An arginine juts from a helix of bacterial holo-[acyl-carrier-protein] synthase, at the rim of a hydrophobic patch rich in phenylalanine. That site was the target for a three-helix minibinder of 63 residues. The structures and changes in binding described here all came from computation, and none was measured in an experiment.

Target sequence: MGLGIDIVEVERIKKAIETTKGFREKVFTANEISYCEKRKNKYENYAGRFAAKEALVKALGQGFTKYSFLDIEITNDALGKPTINFKDKKIDVSISHEKHYAVAMVIIEEE

Starting binder: SIRDFIVSSIIFIDVILYRLLVEEGKTEEAEAVLREIKDLLYNKLSEKAQAEMEAKLRELGII

In silico complex, binder last:
Amino acid sequence: MGLGIDIVEVERIKKAIETTKGFREKVFTANEISYCEKRKNKYENYAGRFAAKEALVKALGQGFTKYSFLDIEITNDALGKPTINFKDKKIDVSISHEKHYAVAMVIIEEE
Amino acid sequence: SIRDFIVSSIIFIDVILYRLLVEEGKTEEAEAVLREIKDLLYNKLSEKAQAEMEAKLRELGII
């Protein structure tokens, strides 16, 4: 069992996306971009996904050099509940965000 | 601490930015981002978090 938690400043994600060509596409899948761009609070949603990916990497206990952010995809069900698709692992994720911060927690279940 | 989580997240955002700028040949912008990474690492993280983050950045080849 692995556990990870992270918090991300929304403005830093917004700044990175707006000022550095390629940042959004390097970090977020096309499906994730499509979802976030449709949201009223799109940068909060981007930040939540970034936090979730960071939390997953912590839960795996391995550095970012082993996994690309694009290898990790957050999707939402019809009710908006987030899920993580990563290497057939059973992963629980919770994401919360507001104007300034996004926080995510990930649990990797085993057996 | 919450502060260490926030600073660490900024550092990882900056690592991604640094690598992108290097790939595009934007050397001065990349160096500015690297200076911010080092400032956050050595001046904004708690002593406990600094050692762990420094090891990660060396593994990534950033420092």

The binder's first helix lay across the patch and passed the arginine, target Arg12, while its third helix reached target Thr65. Each candidate was built from the parent sequence, meaning the best design up to that point, and compared with it.

## Candidate 1: Ser9→Thr

Ser9, in the binder's first helix, formed a hydrogen bond with target Glu54. Replacing it with threonine brought a predicted loss. The variant could not be placed reliably on the target. Threonine keeps the hydroxyl but adds a methyl group, so the position may have been short of room.

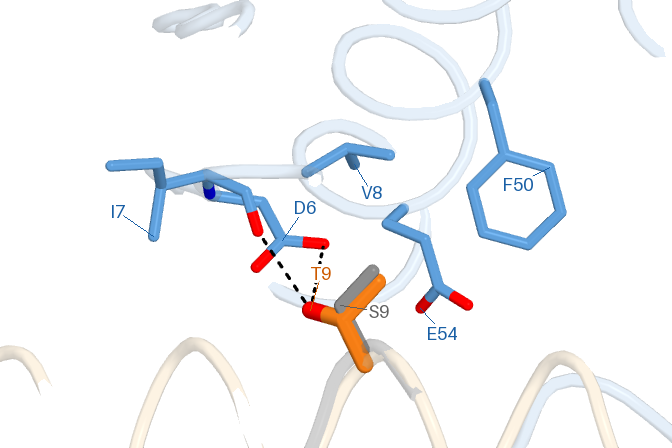
Ser9→Thr, with the old side chain in gray, the new one in orange and target residues, including Asp6, Ile7 and Glu54, in blue. Only one of the repeated predictions is pictured each time, with dashes for its possible hydrogen bonds; the description keeps to bonds found in a majority of the models.

## Candidate 2: Ile16→Leu

Leucine replaced binder Ile16, a first-helix residue nestled among target Phe23, Val27, Phe50 and Phe69. Predicted affinity fell, and no dependable bound structure emerged. The two side chains match in size and differ in branching, which suggests that this pocket was sensitive to shape.

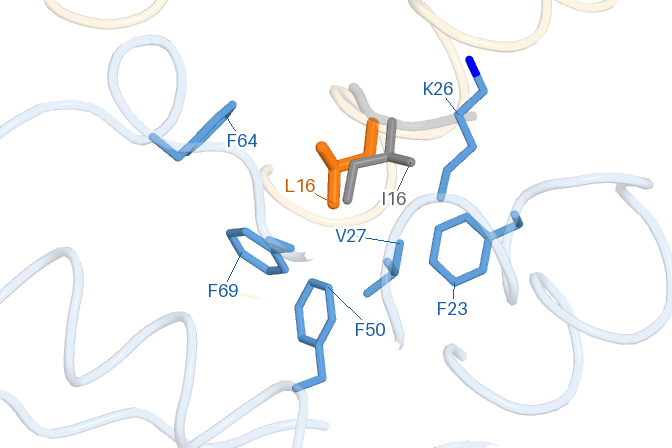
Ile16→Leu among target Phe23, Val27, Phe50 and Phe69.

## Candidate 3: Ser9→Leu

Binder Ser9, the hydrogen-bond partner of target Glu54, was changed to leucine. Computed binding went down sharply. The binder's placement was uncertain, but leucine cannot form a side-chain hydrogen bond and probably crowded a polar spot.

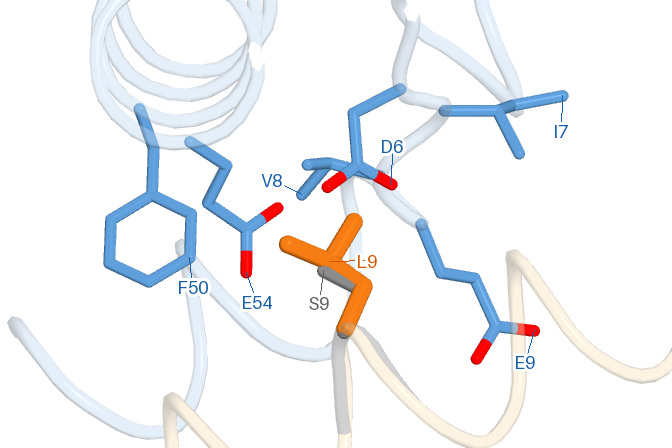
Ser9→Leu laid onto the parent's pose, near target Asp6, Ile7 and Glu54.

## Candidate 4: Ser9→Phe

Phenylalanine put an aromatic ring where binder Ser9 had offered a hydroxyl to target Glu54. The predicted loss was large, with no trustworthy pose to inspect. All three replacements were bigger than serine, pointing to limited space, and Ser9 stayed.

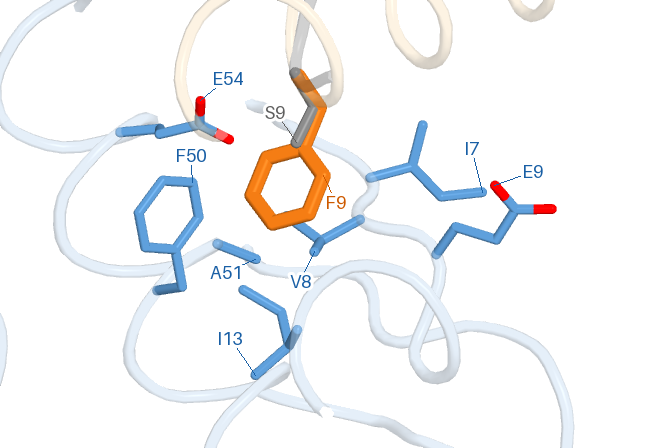
Ser9→Phe overlaid on the parent's pose, beside target Ile7, Phe50 and Glu54.

## Candidate 5: Leu17→Asp

Leu17, in the binder's first helix, rested against target Ala16, Thr20 and Phe23. With aspartate there, predicted affinity was essentially unchanged, and leucine was retained.

Asp17 formed a salt bridge with target Arg12 and a hydrogen bond with Thr20. Meanwhile, binder Glu36 and Glu23 lost their salt bridges to target Arg12 and Lys26, respectively. The new polar contacts may simply have offset those given up.

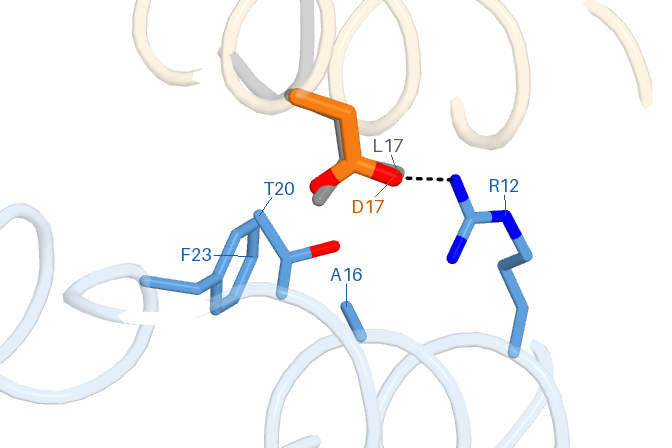
Leu17→Asp with target Arg12, Ala16, Thr20 and Phe23.

## Candidate 6: Ile2→Lys

Near the start of the first helix, binder Ile2 only grazed target Ile7. Substituting lysine lowered computed binding and left the bound arrangement unresolved. So faint an original contact does not readily explain the loss.

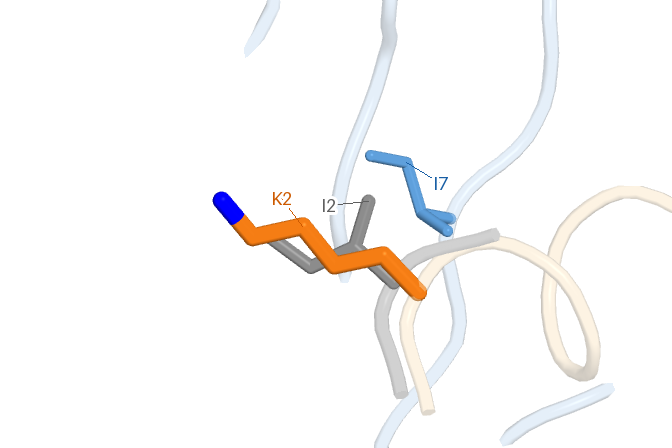
Ile2→Lys next to target Ile7.

## Candidate 7: Lys56→Gln

Lys56, in the binder's third helix, had no lasting contact with the target. Changing it to glutamine produced a predicted gain, and this candidate became the parent sequence.

Gln56 brushed target Gly63, Phe64 and Thr65, while binder Ser9 gained hydrogen bonds to target Asp6 and the backbone of Ile7. Removing a positive charge may have eased the approach to a surface carrying target Lys58 and Lys66.

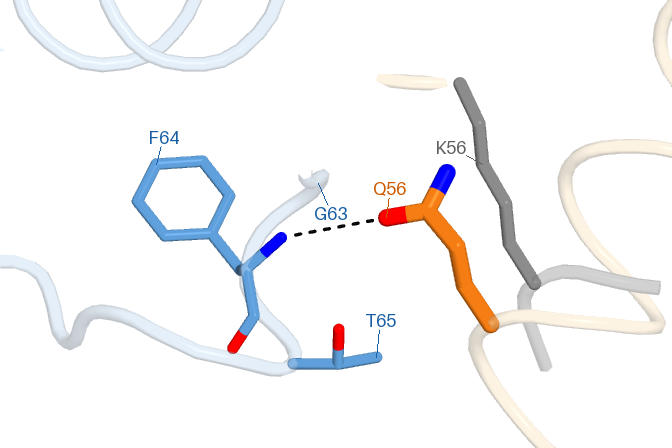
Lys56→Gln beside target Gly63, Phe64 and Thr65.

## Candidate 8: Leu20→Tyr + Glu23→His

Two residues in the binder's first helix changed together. Leu20, which lay against target Thr20, Gly22, Phe23 and Lys26, became tyrosine, and Glu23, which was salt-bridged to that lysine, became histidine. Predicted affinity fell steeply, and no convincing complex was obtained. Added bulk, the lost negative charge or both could have been responsible.

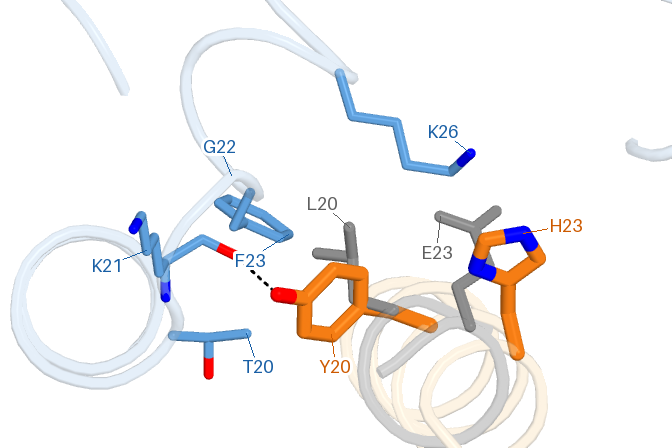
Leu20→Tyr + Glu23→His near target Thr20, Gly22, Phe23 and Lys26.

## Candidate 9: Phe5→Ile

Phe5, in the binder's first helix, leaned on Ile5 and Ile7 of a target strand. Isoleucine left computed binding about level and was not adopted here. It contacted target Asp6 and Ile7, suggesting that a smaller hydrophobic group could cover the strand about as well as a ring.

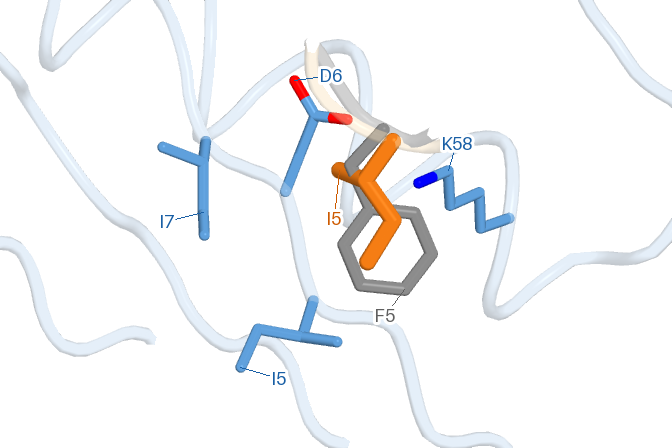
Phe5→Ile against target Ile5, Asp6 and Ile7.

## Candidate 10: Ile10→Ala

Binder Ile10, which met target Arg12 from the first helix, was trimmed to alanine. Predicted affinity rose, and the substitution joined the parent sequence.

Ala10 still touched the arginine, so no new partner accounted for the gain. Alanine favors helices and may also have left the long arginine side chain more room.

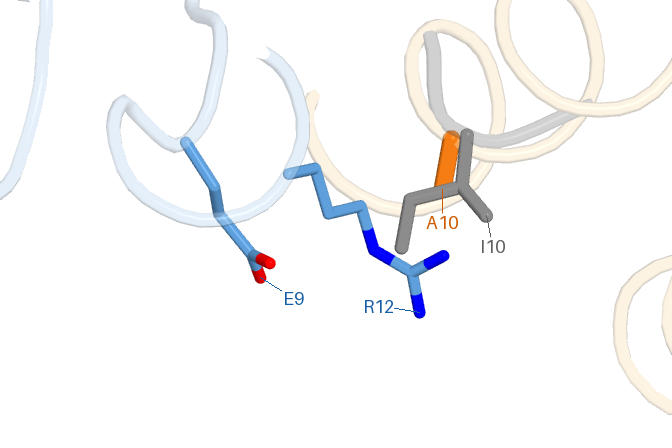
Ile10→Ala beside target Glu9 and Arg12.

## Candidate 11: Ile16→Gln

In this parent, binder Ile16 contacted target Phe23, Lys26, Val27, Phe50 and Phe69. Glutamine in its place gave a predicted loss. It still reached target Phe23, Val27 and Phe50 but no longer Lys26 or Phe69. Burying an amide among nonpolar groups was probably costly, and the earlier leucine result suggests that shape mattered as well.

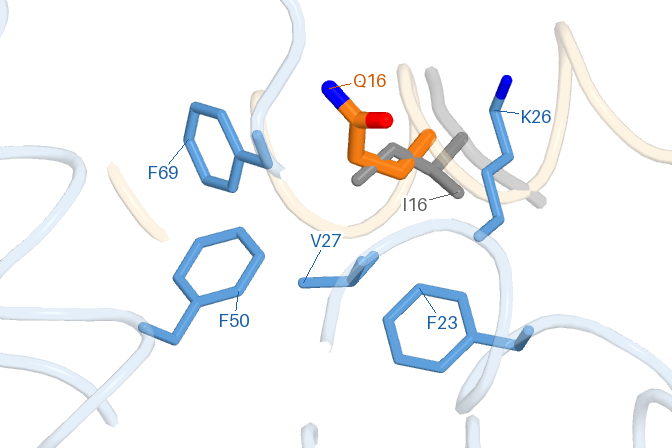
Ile16→Gln with target Phe23, Lys26, Val27, Phe50 and Phe69.

## Candidate 12: Ala10→Ser

Serine added a hydroxyl at binder Ala10, which sat against target Arg12. Computed binding went down, so alanine stayed.

Ser10 hydrogen-bonded to the arginine, but the salt bridge from Glu36, in the binder's second helix, disappeared. A new hydrogen bond need not pay for a displaced interaction, and serine's weaker preference for helices may have added to the cost.

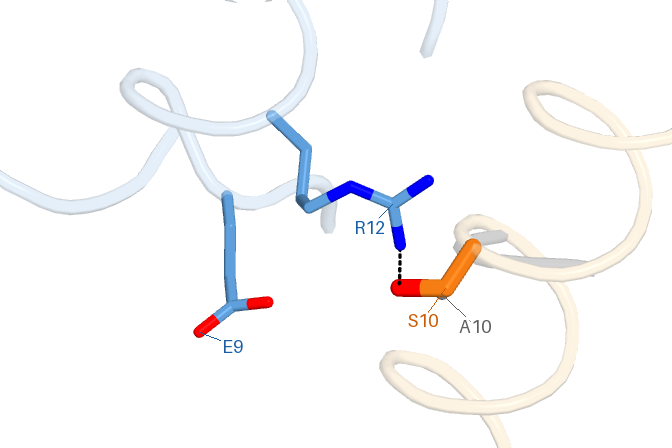
Ala10→Ser near target Glu9 and Arg12.

## Candidate 13: Gln56→Asn

Binder Gln56, in light contact with target Gly63, Phe64 and Thr65, was shortened to asparagine. Predicted affinity held roughly steady, and the parent kept glutamine. Asn56 merely skimmed target Phe64. That either neutral amide served fits the idea that removing lysine mattered more than any particular contact.

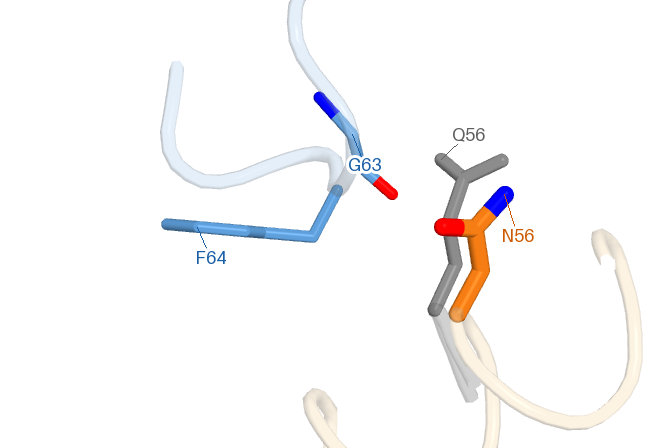
Gln56→Asn beside target Gly63 and Phe64.

## Candidate 14: Leu60→Ser

Leu60, in the binder's third helix, rested on target Thr65. Serine made little difference to computed binding and was not carried forward. Ser60 scarcely reached target Phe64, and binder Glu59 lost its packing against Thr65. Binder Gln56 gained a hydrogen bond to the backbone of target Phe64, which may have compensated.

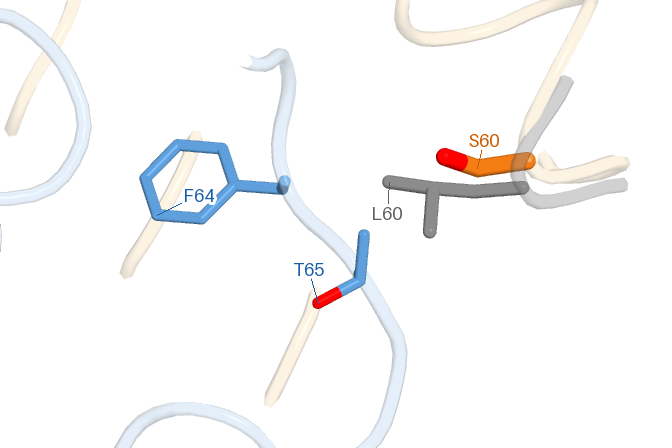
Leu60→Ser with target Phe64 and Thr65.

## Candidate 15: Phe12→Ile

In this parent, Phe12 of the binder's first helix made only glancing contact with target Phe50 and Glu54. Isoleucine raised predicted affinity and entered the parent sequence.

Ile12 settled against target Glu54, Phe64 and Phe69. Binder Met53 and Gln56 also closed onto Phe64, with Gln56 hydrogen-bonding to its backbone, although binder Ile16 and Glu23 lost contact with target Lys26. The more compact side chain probably let the first and third helices fit together around target Phe64.

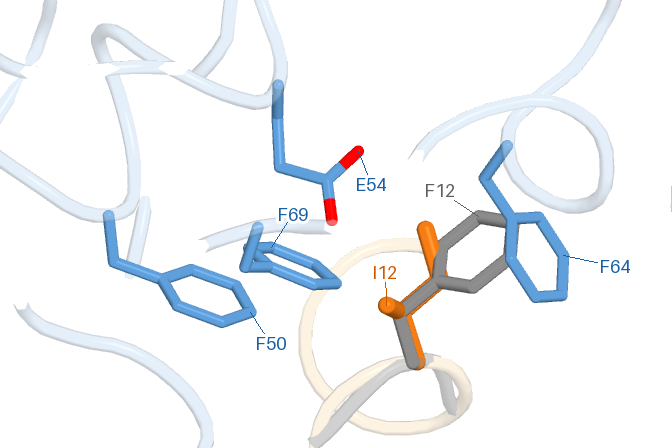
Phe12→Ile among target Phe50, Glu54, Phe64 and Phe69.

## Candidate 16: Ile13→Arg

Ile13 of the binder's first helix was tucked against the target's own Ile13, Phe23 and Phe50. Arginine caused a large predicted loss. No reliable pose was found, but a long, charged side chain was probably a poor match for such hydrophobic surroundings, especially with target Arg12 nearby.

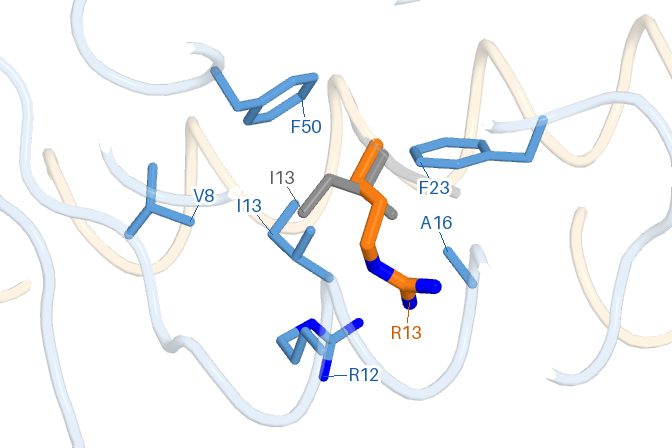
Binder Ile13→Arg with target Arg12, Ile13, Phe23 and Phe50.

## Candidate 17: Phe5→Ile + Glu24→Gln

These substitutions lay toward opposite ends of the binder's first helix, where Phe5 covered target Ile5 and Ile7, and Glu24 just reached target Lys21. Computed binding went up, and both were carried forward.

Binder Ile5 met target Asp6 and Ile7, and Gln24 hydrogen-bonded to the backbone of target Lys21, while binder Ile6 lost contact with target Tyr101. Unlike glutamate, glutamine can donate a hydrogen bond from its side chain. Phe5→Ile alone had been neutral, which hints that Gln24 helped, but that comparison used a different parent, so the credit belongs to the pair.

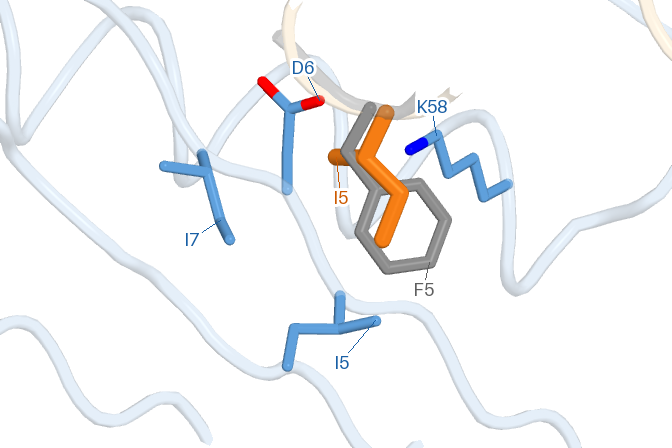
The Phe5→Ile substitution beside target Ile5, Asp6, Ile7 and Lys58.

## Candidate 18: Leu20→Phe

Binder Leu20, lying against target Thr20, Gly22, Phe23 and Lys26, was enlarged to phenylalanine. Predicted affinity fell, and leucine was kept.

The ring lost contact with target Phe23, as did binder Ile13. Binder Ile12 also left target Phe69, and Ser9 lost its hydrogen bond to the backbone of target Ile7. The extra bulk may have shifted the whole helix, at a cost that a restored salt bridge between binder Glu23 and target Lys26 did not repay.

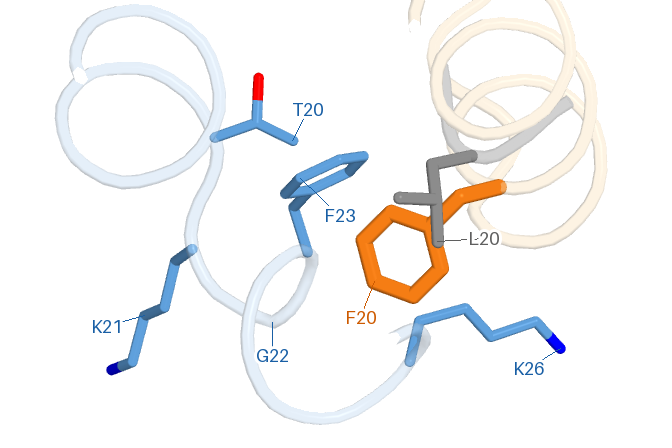
Leu20→Phe near target Thr20, Gly22, Phe23 and Lys26.

## The best design and what the predictions favor

Candidate 17 was the best overall, with a large predicted gain over the start and a confidently modelled interface. It carried Phe5→Ile + Ile10→Ala + Phe12→Ile + Glu24→Gln + Lys56→Gln.

Final binder: SIRDIIVSSAIIIDVILYRLLVEQGKTEEAEAVLREIKDLLYNKLSEKAQAEMEAQLRELGII

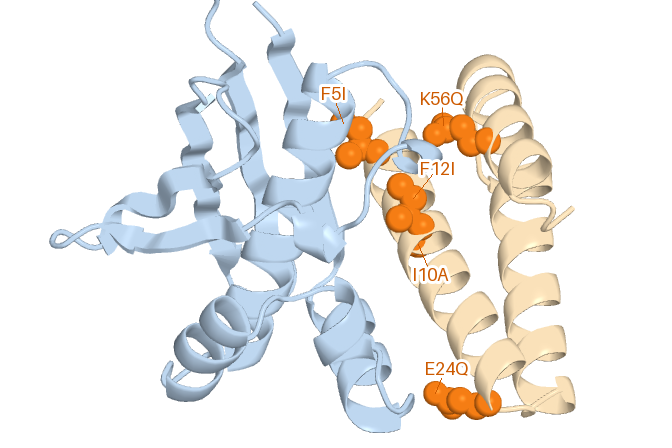
The whole final complex, with the target in pale blue, the binder in pale orange and side chains that differ from the start as orange spheres.

The predictions favor a first helix that meets the target's phenylalanines with aliphatic side chains. Isoleucines at binder positions 12, 13 and 16, with leucine at 20, covered target Phe23, Phe50, Phe64 and Phe69. Beside this core, small residues did best: serine at binder position 9, hydrogen-bonding to the target strand, and alanine at 10, against target Arg12, which also paired with binder Glu36.

At the edges, the predictions favor a neutral amide at binder position 56, near target Phe64, and less certainly glutamine at 24. Binder positions 5, 17 and 60 each tolerated the one alternative tried.

The computed losses argue against enlarging binder Ser9, putting serine at 10, introducing a positive charge at 2 or 13, changing the branching or polarity at 16, or placing an aromatic ring at 20. Across this site, the predictions favor side chains that fit closely over ones that simply add bulk.